Designing a minibinder for ribosomal protein uL18

The starting design is a helical minibinder of 68 residues that lays its first and third helices against uL18, a protein of the large ribosomal subunit.

Target sequence: MITKLDKNASRKKRHARVRSKIAGTAQRPRLNVFRSNKYIYAQLIDDMNGVTLASASSMEKDFSVESTGNVEAATKVGETIAKRATENGLKSVVFDRGGYLYHGRVKALAEAARENGLQF

Starting design: SREARDIARVAREASTMFKQMGVDDYPEIIAEATRKARGRVRKGMSYMEIAYLYQAIAISIVERRMAQ

Predicted complex (target, then binder):
């Protein structure tokens, strides 16, 4: 019940130690990744103004994948956030892996975002 | 307080994301997440710590509701 929140709290502490280098701006927003057992989420955040500039998730009703929480879904989320960023004139981002290790789903999302036009 | 302002800011960011994702009851999800975050945020937590805590709470709530 609260175990998931406890794991996320520990992840947050590790993430805070590197936060000064990943703060996003309107010109270079923060590409934040969050994953659960079921879904993958990505946001482009302007931390200076406190706004989300674009987002993508495998939870979206029109998201066409067989499973919403695997590497394939993460790749599709990465493609989607990059296309939405490009449509809004955004190219350069700061990658924020959300305290996750850079492999598996997080890596797949990031590589797909790069392949589709984001620079980080 | 600065912490309360940070909670409000991250709540707005999450609201935008859930609205874009088509989550019809996002205002109720945000209200519940904000109440829970106020109970969990400690004195001295940074903006990023508050942001990640809020994100975890809000996503847990939305996923619970989607499973119903």
């Amino acid at each position: 019940m609260i175990t998931k929140l406890d794991k996320n709290a520990s992840r947050k502490k590790r993430h805070a130690r590197v936060r000064s280098k990943i703060a996003g701006t309107a010109q270079r927003p923060r590409l934040n990744v969050f994953r659960s057992n079921k879904y993958i989420y990505a946001q482009l955040i302007d931390d200076m103004n406190g706004v989300t500039l674009a987002s993508a998730s495998s939870m979206e009703k029109d998201f066409s994948v067989e499973s919403t929480g695997n590497v394939e879904a993460a790749t599709k989320v990465g493609e989607t956030i990059a296309k939405r960023a490009t449509e809004n004139g955004l190219k350069s981002v700061v990658f924020d892996r959300g305290g996750y290790l850079y492999h598996g789903r997080v890596k797949a999302l990031a590589e797909a975002a790069r392949e589709n036009g984001l620079q980080f | 307080s600065r912490e309360a302002r940070d909670i409000a800011r991250v709540a707005r960011e999450a609201s935008t994301m859930f609205k874009q994702m088509g989550v019809d009851d996002y205002p109720e999800i945000i209200a519940e997440a904000t109440r829970k975050a106020r109970g969990r945020v400690r004195k001295g937590m940074s903006y990023m710590e508050i942001a990640y805590l809020y994100q975890a709470i809000a996503i847990s709530i939305v996923e619970r509701r989607m499973a119903q």

Binder helix 1 follows the target's strands, with its E13 against target I45, G50 and V51 and its M17 against target Q43 and S55. Along helix 3, binder M48 meets target R19, I22 and R30, binder Y52 hydrogen-bonds to target D96, and binder I59 rests on target F34 and Y41. Every structure and binding effect described here is a computational prediction, not a measurement. Each round modifies the current lead, which at first is this design.

1. Does M17K make this a weaker binder? Yes, it is predicted to be far weaker. The methionine lies against target Q43 and S55, whereas the lysine variant cannot be placed on the target reliably. The side chains are similar in length, so a likely problem is the cost of burying a charge against neutral partners.

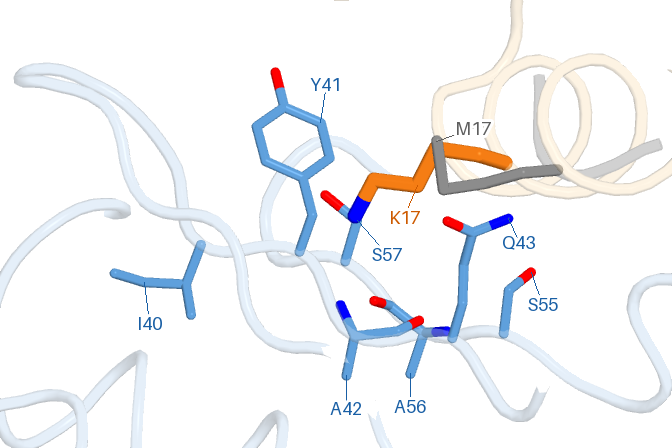
M17K laid onto the earlier pose, with the old side chain gray, the new one orange, and target residues including Y41, Q43 and S55 blue. The close-ups each come from a single predicted structure, whose polar contacts are dashed; only those that persist from model to model count as bonds in the text.

2. Would you call M48Y better, worse or a tie? Worse, by a large predicted margin. The tyrosine touches target R19 and S20 but gives up the methionine's contacts with target I22 and R30. Binder Y47 and Y52 also lose their hydrogen bonds to target D47 and D96, respectively. A rigid ring probably cannot follow the flexible methionine into this site.

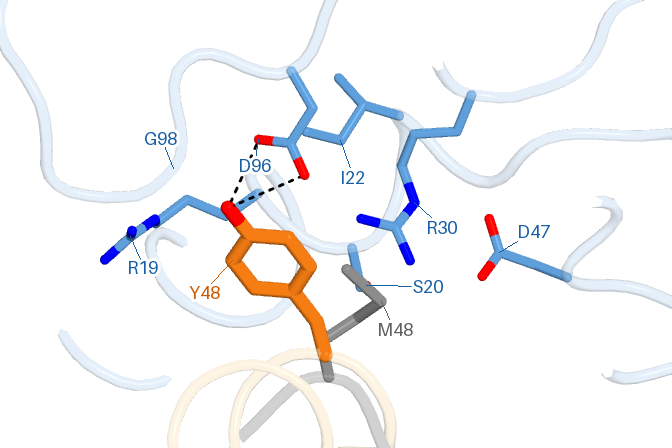
M48Y with target R19, S20, I22 and R30.

3. Does Y52Q bring stronger binding than the current lead? No, predicted binding weakens sharply. The tyrosine sits against target K12, H15 and D96 and hydrogen-bonds to that aspartate, while glutamine only grazes target R30 and D96. The bond from binder Y47 to target D47 goes too. Glutamine can donate hydrogen bonds, but it seems to lack the reach and broad surface needed here.

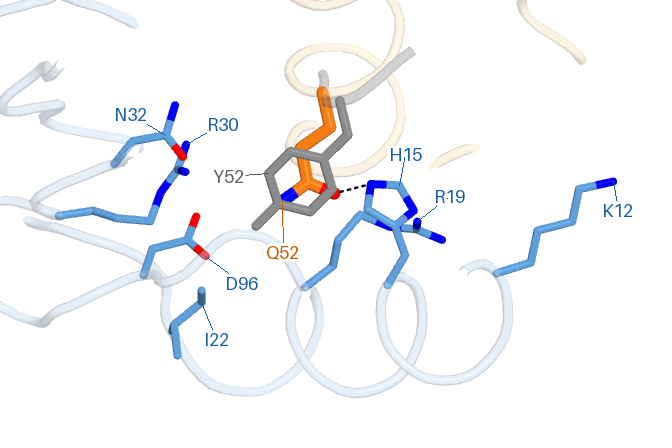
Y52Q with target K12, H15, R30 and D96.

4. How do R40V and I59W together affect the bound state? It is greatly destabilised in the prediction. Binder R40, on helix 2, only brushes target L5 and A9, while binder I59 fits against target F34 and Y41. With both replaced, no dependable arrangement emerges. Tryptophan may be too bulky beside those rings, although the pair cannot be separated here.

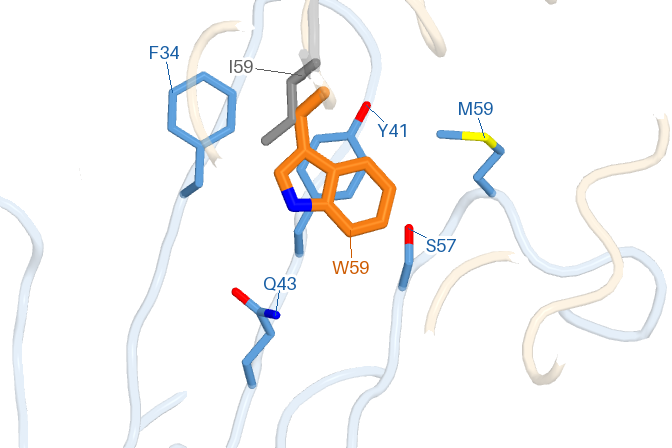
I59W with target F34, Y41 and Q43.

5. Is binding worse or better with M48Y and I57L? Worse, as modelled. The tyrosine again trades target I22 and R30 for S20, and binder Y52 again loses its bond to target D96. Binder position 57 goes from skimming target L5 to having no consistent contact. The loss is smaller than with M48Y alone, so I57L may soften it, though the contacts do not show how.

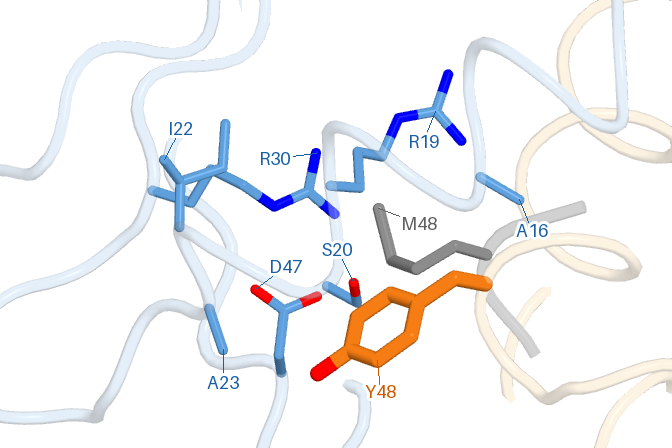
M48Y with target A16, R19, S20, I22 and R30.

6. Might M48L weaken the binder? Yes, and the computed loss is large. Leucine touches target A16 in place of R19, I22 and R30, and the whole binder shifts. Binder E13 gains a salt bridge to target R30 but leaves target G50 and V51. Being hydrophobic is apparently not enough at position 48, where a shorter, branched chain fails to reproduce the methionine's fit.

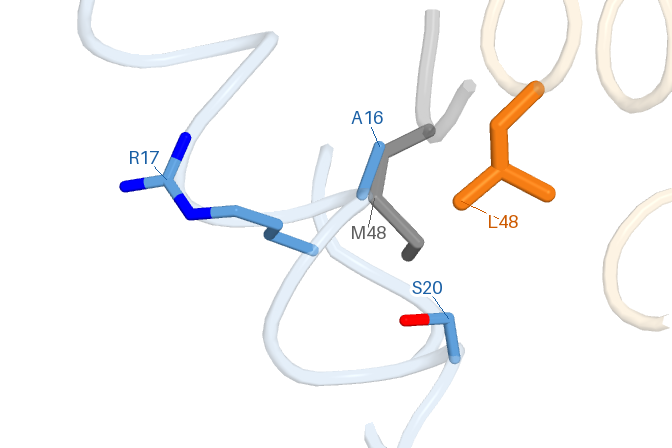
M48L, with the old binder laid onto the new pose, beside target A16, R17 and S20.

7. Where would you place R12E with I59Y: better, worse or tied? Worse, by prediction. Binder R12 hydrogen-bonds to the backbone of target G50, which the glutamate hardly reaches. The new tyrosine keeps the isoleucine's partners, target F34 and Y41, but the binder moves, and its E13 loses hold of target G50, V51 and T52. Either the missing bond or the larger ring could be responsible.

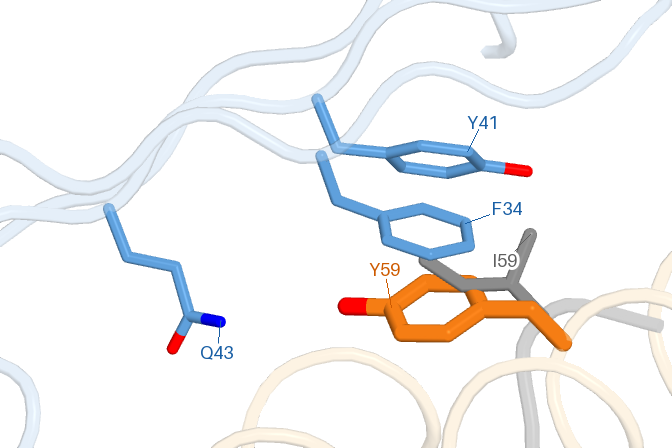
I59Y with target F34, Y41 and Q43.

8. Do E49D and V62L strengthen binding? Yes, much stronger binding is predicted, and this variant becomes the current lead. The shorter aspartate gives up the glutamate's contact with target A16, while leucine, like valine, rests on target M59. Elsewhere, binder R9 bonds to the backbone of target D47, binder E13 forms a salt bridge with target R30, and binder T16 meets target V51, although binder M21 leaves target Y41 and S57. Leucine's extra reach may help seat the binder, but neither substitution can be credited alone. Both carry forward.

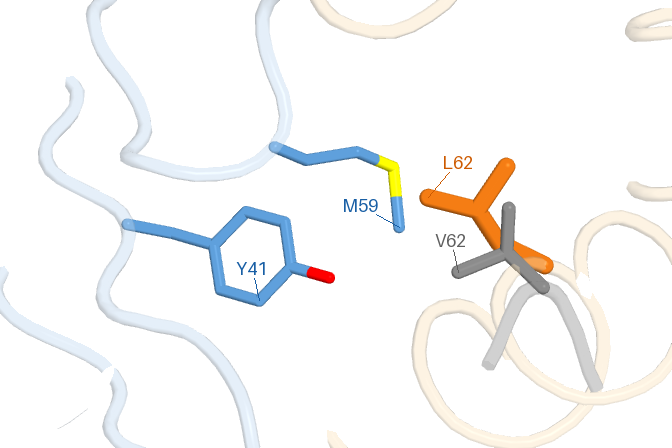
V62L with target Y41 and M59.

9. What does Q55M do to the bound state? It is predicted to destabilise it. The glutamine hydrogen-bonds to target N32 and Q43 and leans on target F34, whereas methionine makes only glancing contact with F34 and Q43. An amide can both donate and accept hydrogen bonds, which probably suits these polar target residues better than a largely nonpolar chain does.

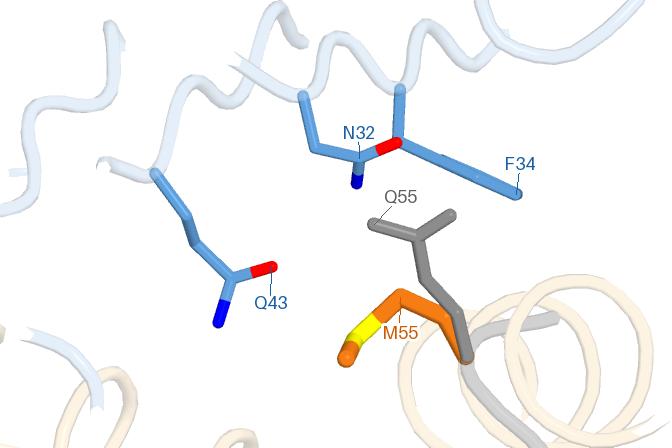
Q55M with target N32, F34 and Q43.

10. Is binding better or worse with L53Q? Neither: the prediction is about the same, and the substitution is not kept. In the current lead this leucine has no lasting target contact, and neither does its replacement. The surrounding contacts rearrange as in round 9, including loss of the salt bridge from binder E13 to target R30. That suggests the earlier penalty comes from position 55 itself.

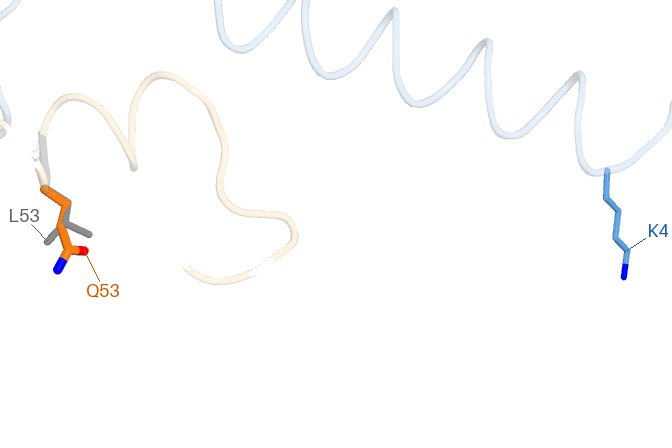
L53Q with target K4.

11. Would you expect M17L to give a weaker binder? It does, with a steep drop in predicted binding. Methionine spans target Q43, T52 and S55, while leucine keeps only Q43, and binder Q55 loses its bond to that same target residue. Taken with round 1, this suggests that position 17 needs a chain that is long, unbranched and uncharged.

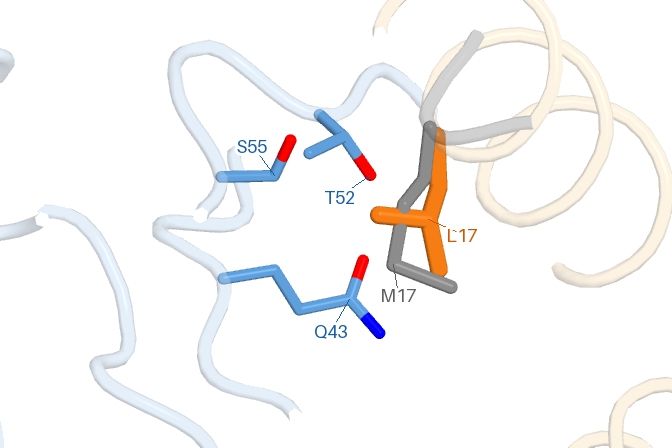
M17L with target Q43, T52 and S55.

12. Is Q20T with Q55M better, worse or a tie? Worse, as computed. Binder Q20 hydrogen-bonds to target S55 and the backbone of target T52, but the shorter threonine scarcely reaches the serine. The methionine again forfeits the bonds to target N32 and Q43. Since Q55M alone gives a similar outcome, any separate cost of Q20T remains unclear.

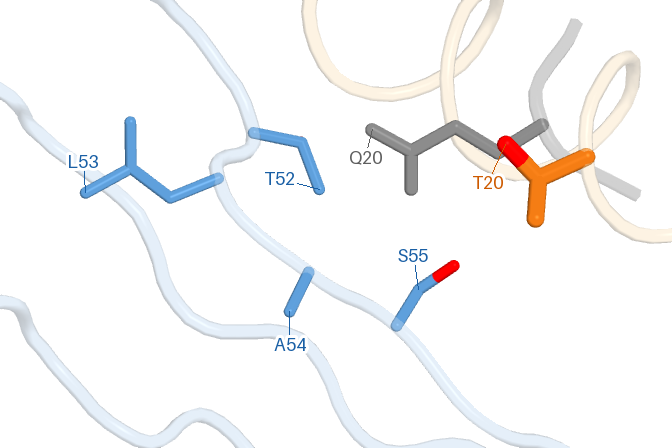
Q20T with target T52, L53, A54 and S55.

13. Does E13H bind more strongly than the current lead? No, predicted binding roughly matches it, and the glutamate stays. Histidine preserves the packing against target I45, G50 and V51 and the backbone bond to target T52, adding a bond between its own backbone and that of target G50. It loses the salt bridge to target R30 but also removes a negative charge near target D47, so the effects may cancel.

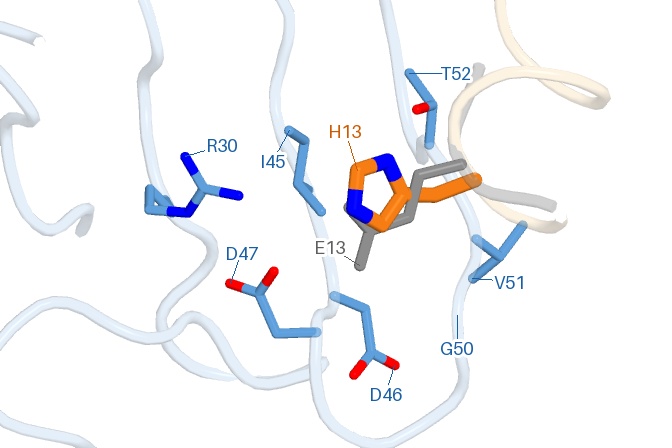
E13H with target R30, I45, D47, G50 and V51.

14. How would you describe the effect of E13R on the bound state? The modelled complex is strongly destabilised. Arginine still lies against target I45, G50 and V51, but it puts a positive charge near target R30, where the glutamate makes a salt bridge. The backbone hydrogen bonds linking binder positions 13 and 20 to target T52 disappear as well. Repulsion and added bulk plausibly unsettle helix 1.

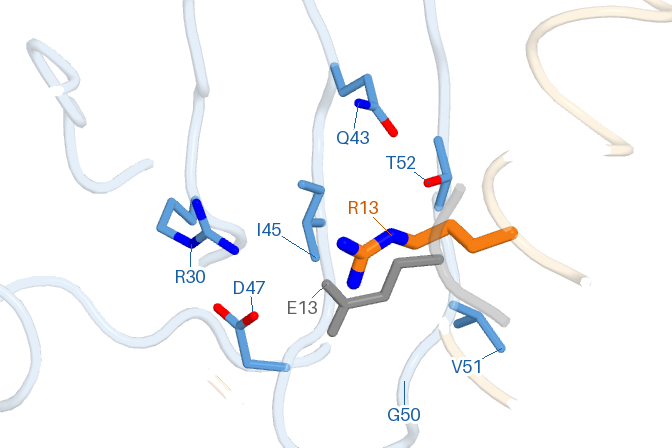
E13R with target R30, I45, D47 and T52.

15. Do M48S and I59Q leave binding worse or better? Far worse, according to the prediction. In the current lead, binder M48 contacts target I22 and R30, and binder I59 contacts target F34 and Y41. The variant has no trustworthy placement. Making both hydrophobic side chains polar probably strips helix 3 of important packing, though each one's share is unknown.

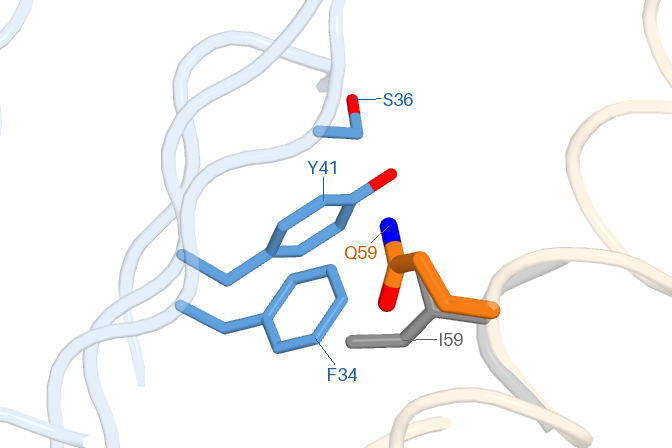
I59Q laid onto the earlier pose, with target F34, S36 and Y41.

16. Is the binder weaker with M48F? Yes, it is predicted to be weaker. Phenylalanine keeps target R30 and picks up R19 but misses I22, and binder Y52 no longer rests against target D96. Like tyrosine and leucine, it fails to preserve the contact with target I22, which may be what makes methionine suit this position.

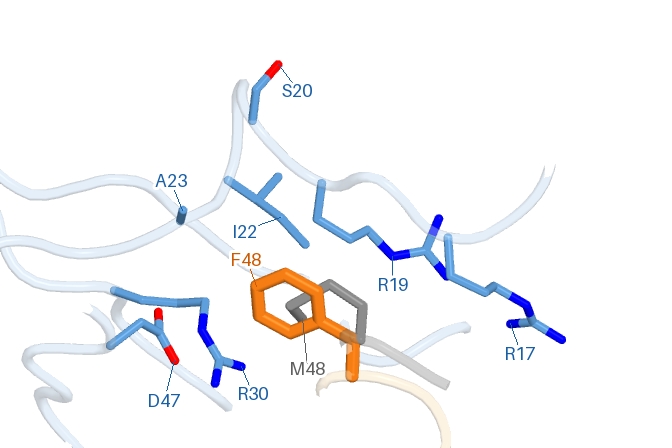
M48F with target R19, I22 and R30.

17. Which describes Y52M with E63H: better, worse or a tie? Worse, and the predicted gap is wide. Binder Y52 bonds to target D96 and covers target G98, while binder E63 bonds to target S36 and Y41 and touches Y39. After the substitutions, the binding geometry is too uncertain to interpret. Losing polar anchors at distant points on helix 3 is a reasonable explanation, but neither change is isolated.

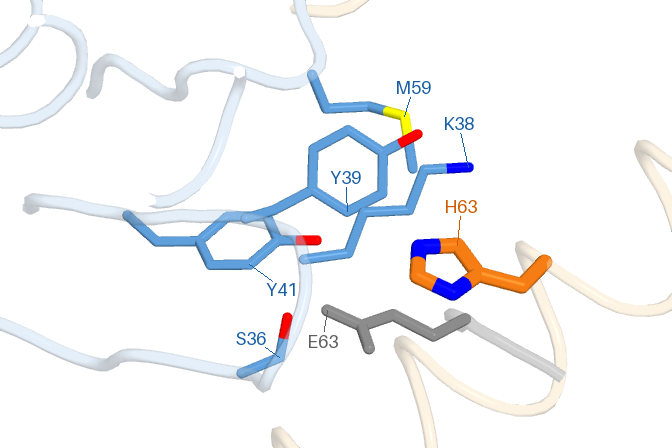
E63H with target S36, K38, Y39 and Y41.

18. Does L62Y tighten binding? No, computed binding falls considerably. Tyrosine contacts target M59 just as leucine does, but binder M21 loses that same partner, and binder Q55 loses its bond to target Q43. That bond also goes in round 13 without evident cost. The ring may crowd its neighbours, though the contacts do not fully explain so large a loss.

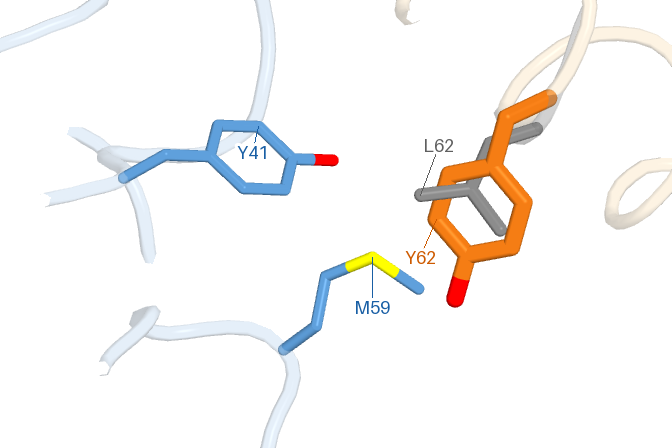
L62Y with target Y41 and M59.

19. What is the impact of E13I on the bound state? It is predicted to be stabilised, and the variant becomes the current lead. Isoleucine retains the contacts with target I45, G50 and V51 and the backbone bond to target T52. The salt bridge to target R30 goes, but so does the like charge near target D47. Histidine also removes that charge and only ties, so the gain probably reflects a better hydrophobic match to this patch.

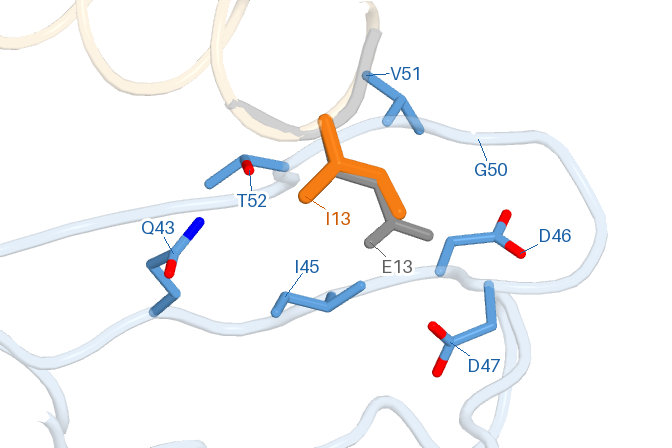
E13I with target I45, D47, G50, V51 and T52.

The best design overall is the round 19 variant, which carries E13I, E49D and V62L and is predicted to bind far better than the start.

Final design: SREARDIARVARIASTMFKQMGVDDYPEIIAEATRKARGRVRKGMSYMDIAYLYQAIAISILERRMAQ

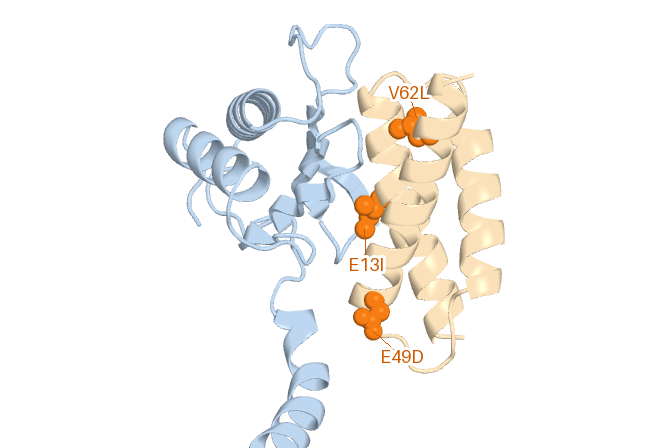
The whole final complex, with the target pale blue, the binder pale orange, and side chains that differ from the start as orange spheres.

So what does uL18 want from a binder? On binder helix 1, the predictions favor isoleucine at 13 against target I45 and V51, and flexible, uncharged methionine at 17 across target Q43, T52 and S55. Binder R12 and Q20 add hydrogen bonds to the target's backbone, though neither is varied alone.

On binder helix 3, they favor methionine at 48 reaching target I22 and R30, tyrosine at 52 bonding to target D96, and glutamine at 55 meeting target N32 and Q43. Evidence drawn mostly from paired substitutions also supports isoleucine at 59 against target F34 and Y41, leucine at 62 against target M59 (together with aspartate at binder position 49), and glutamate at 63 bonding to target S36 and Y41.

The predictions argue against giving the binder arginine at 13, lysine at 17, rings at 48, 59 or 62, or methionine in place of the amide at 55. They also discourage the seemingly mild swap of methionine for leucine at 17 or 48, where reach and shape appear to matter as much as hydrophobicity.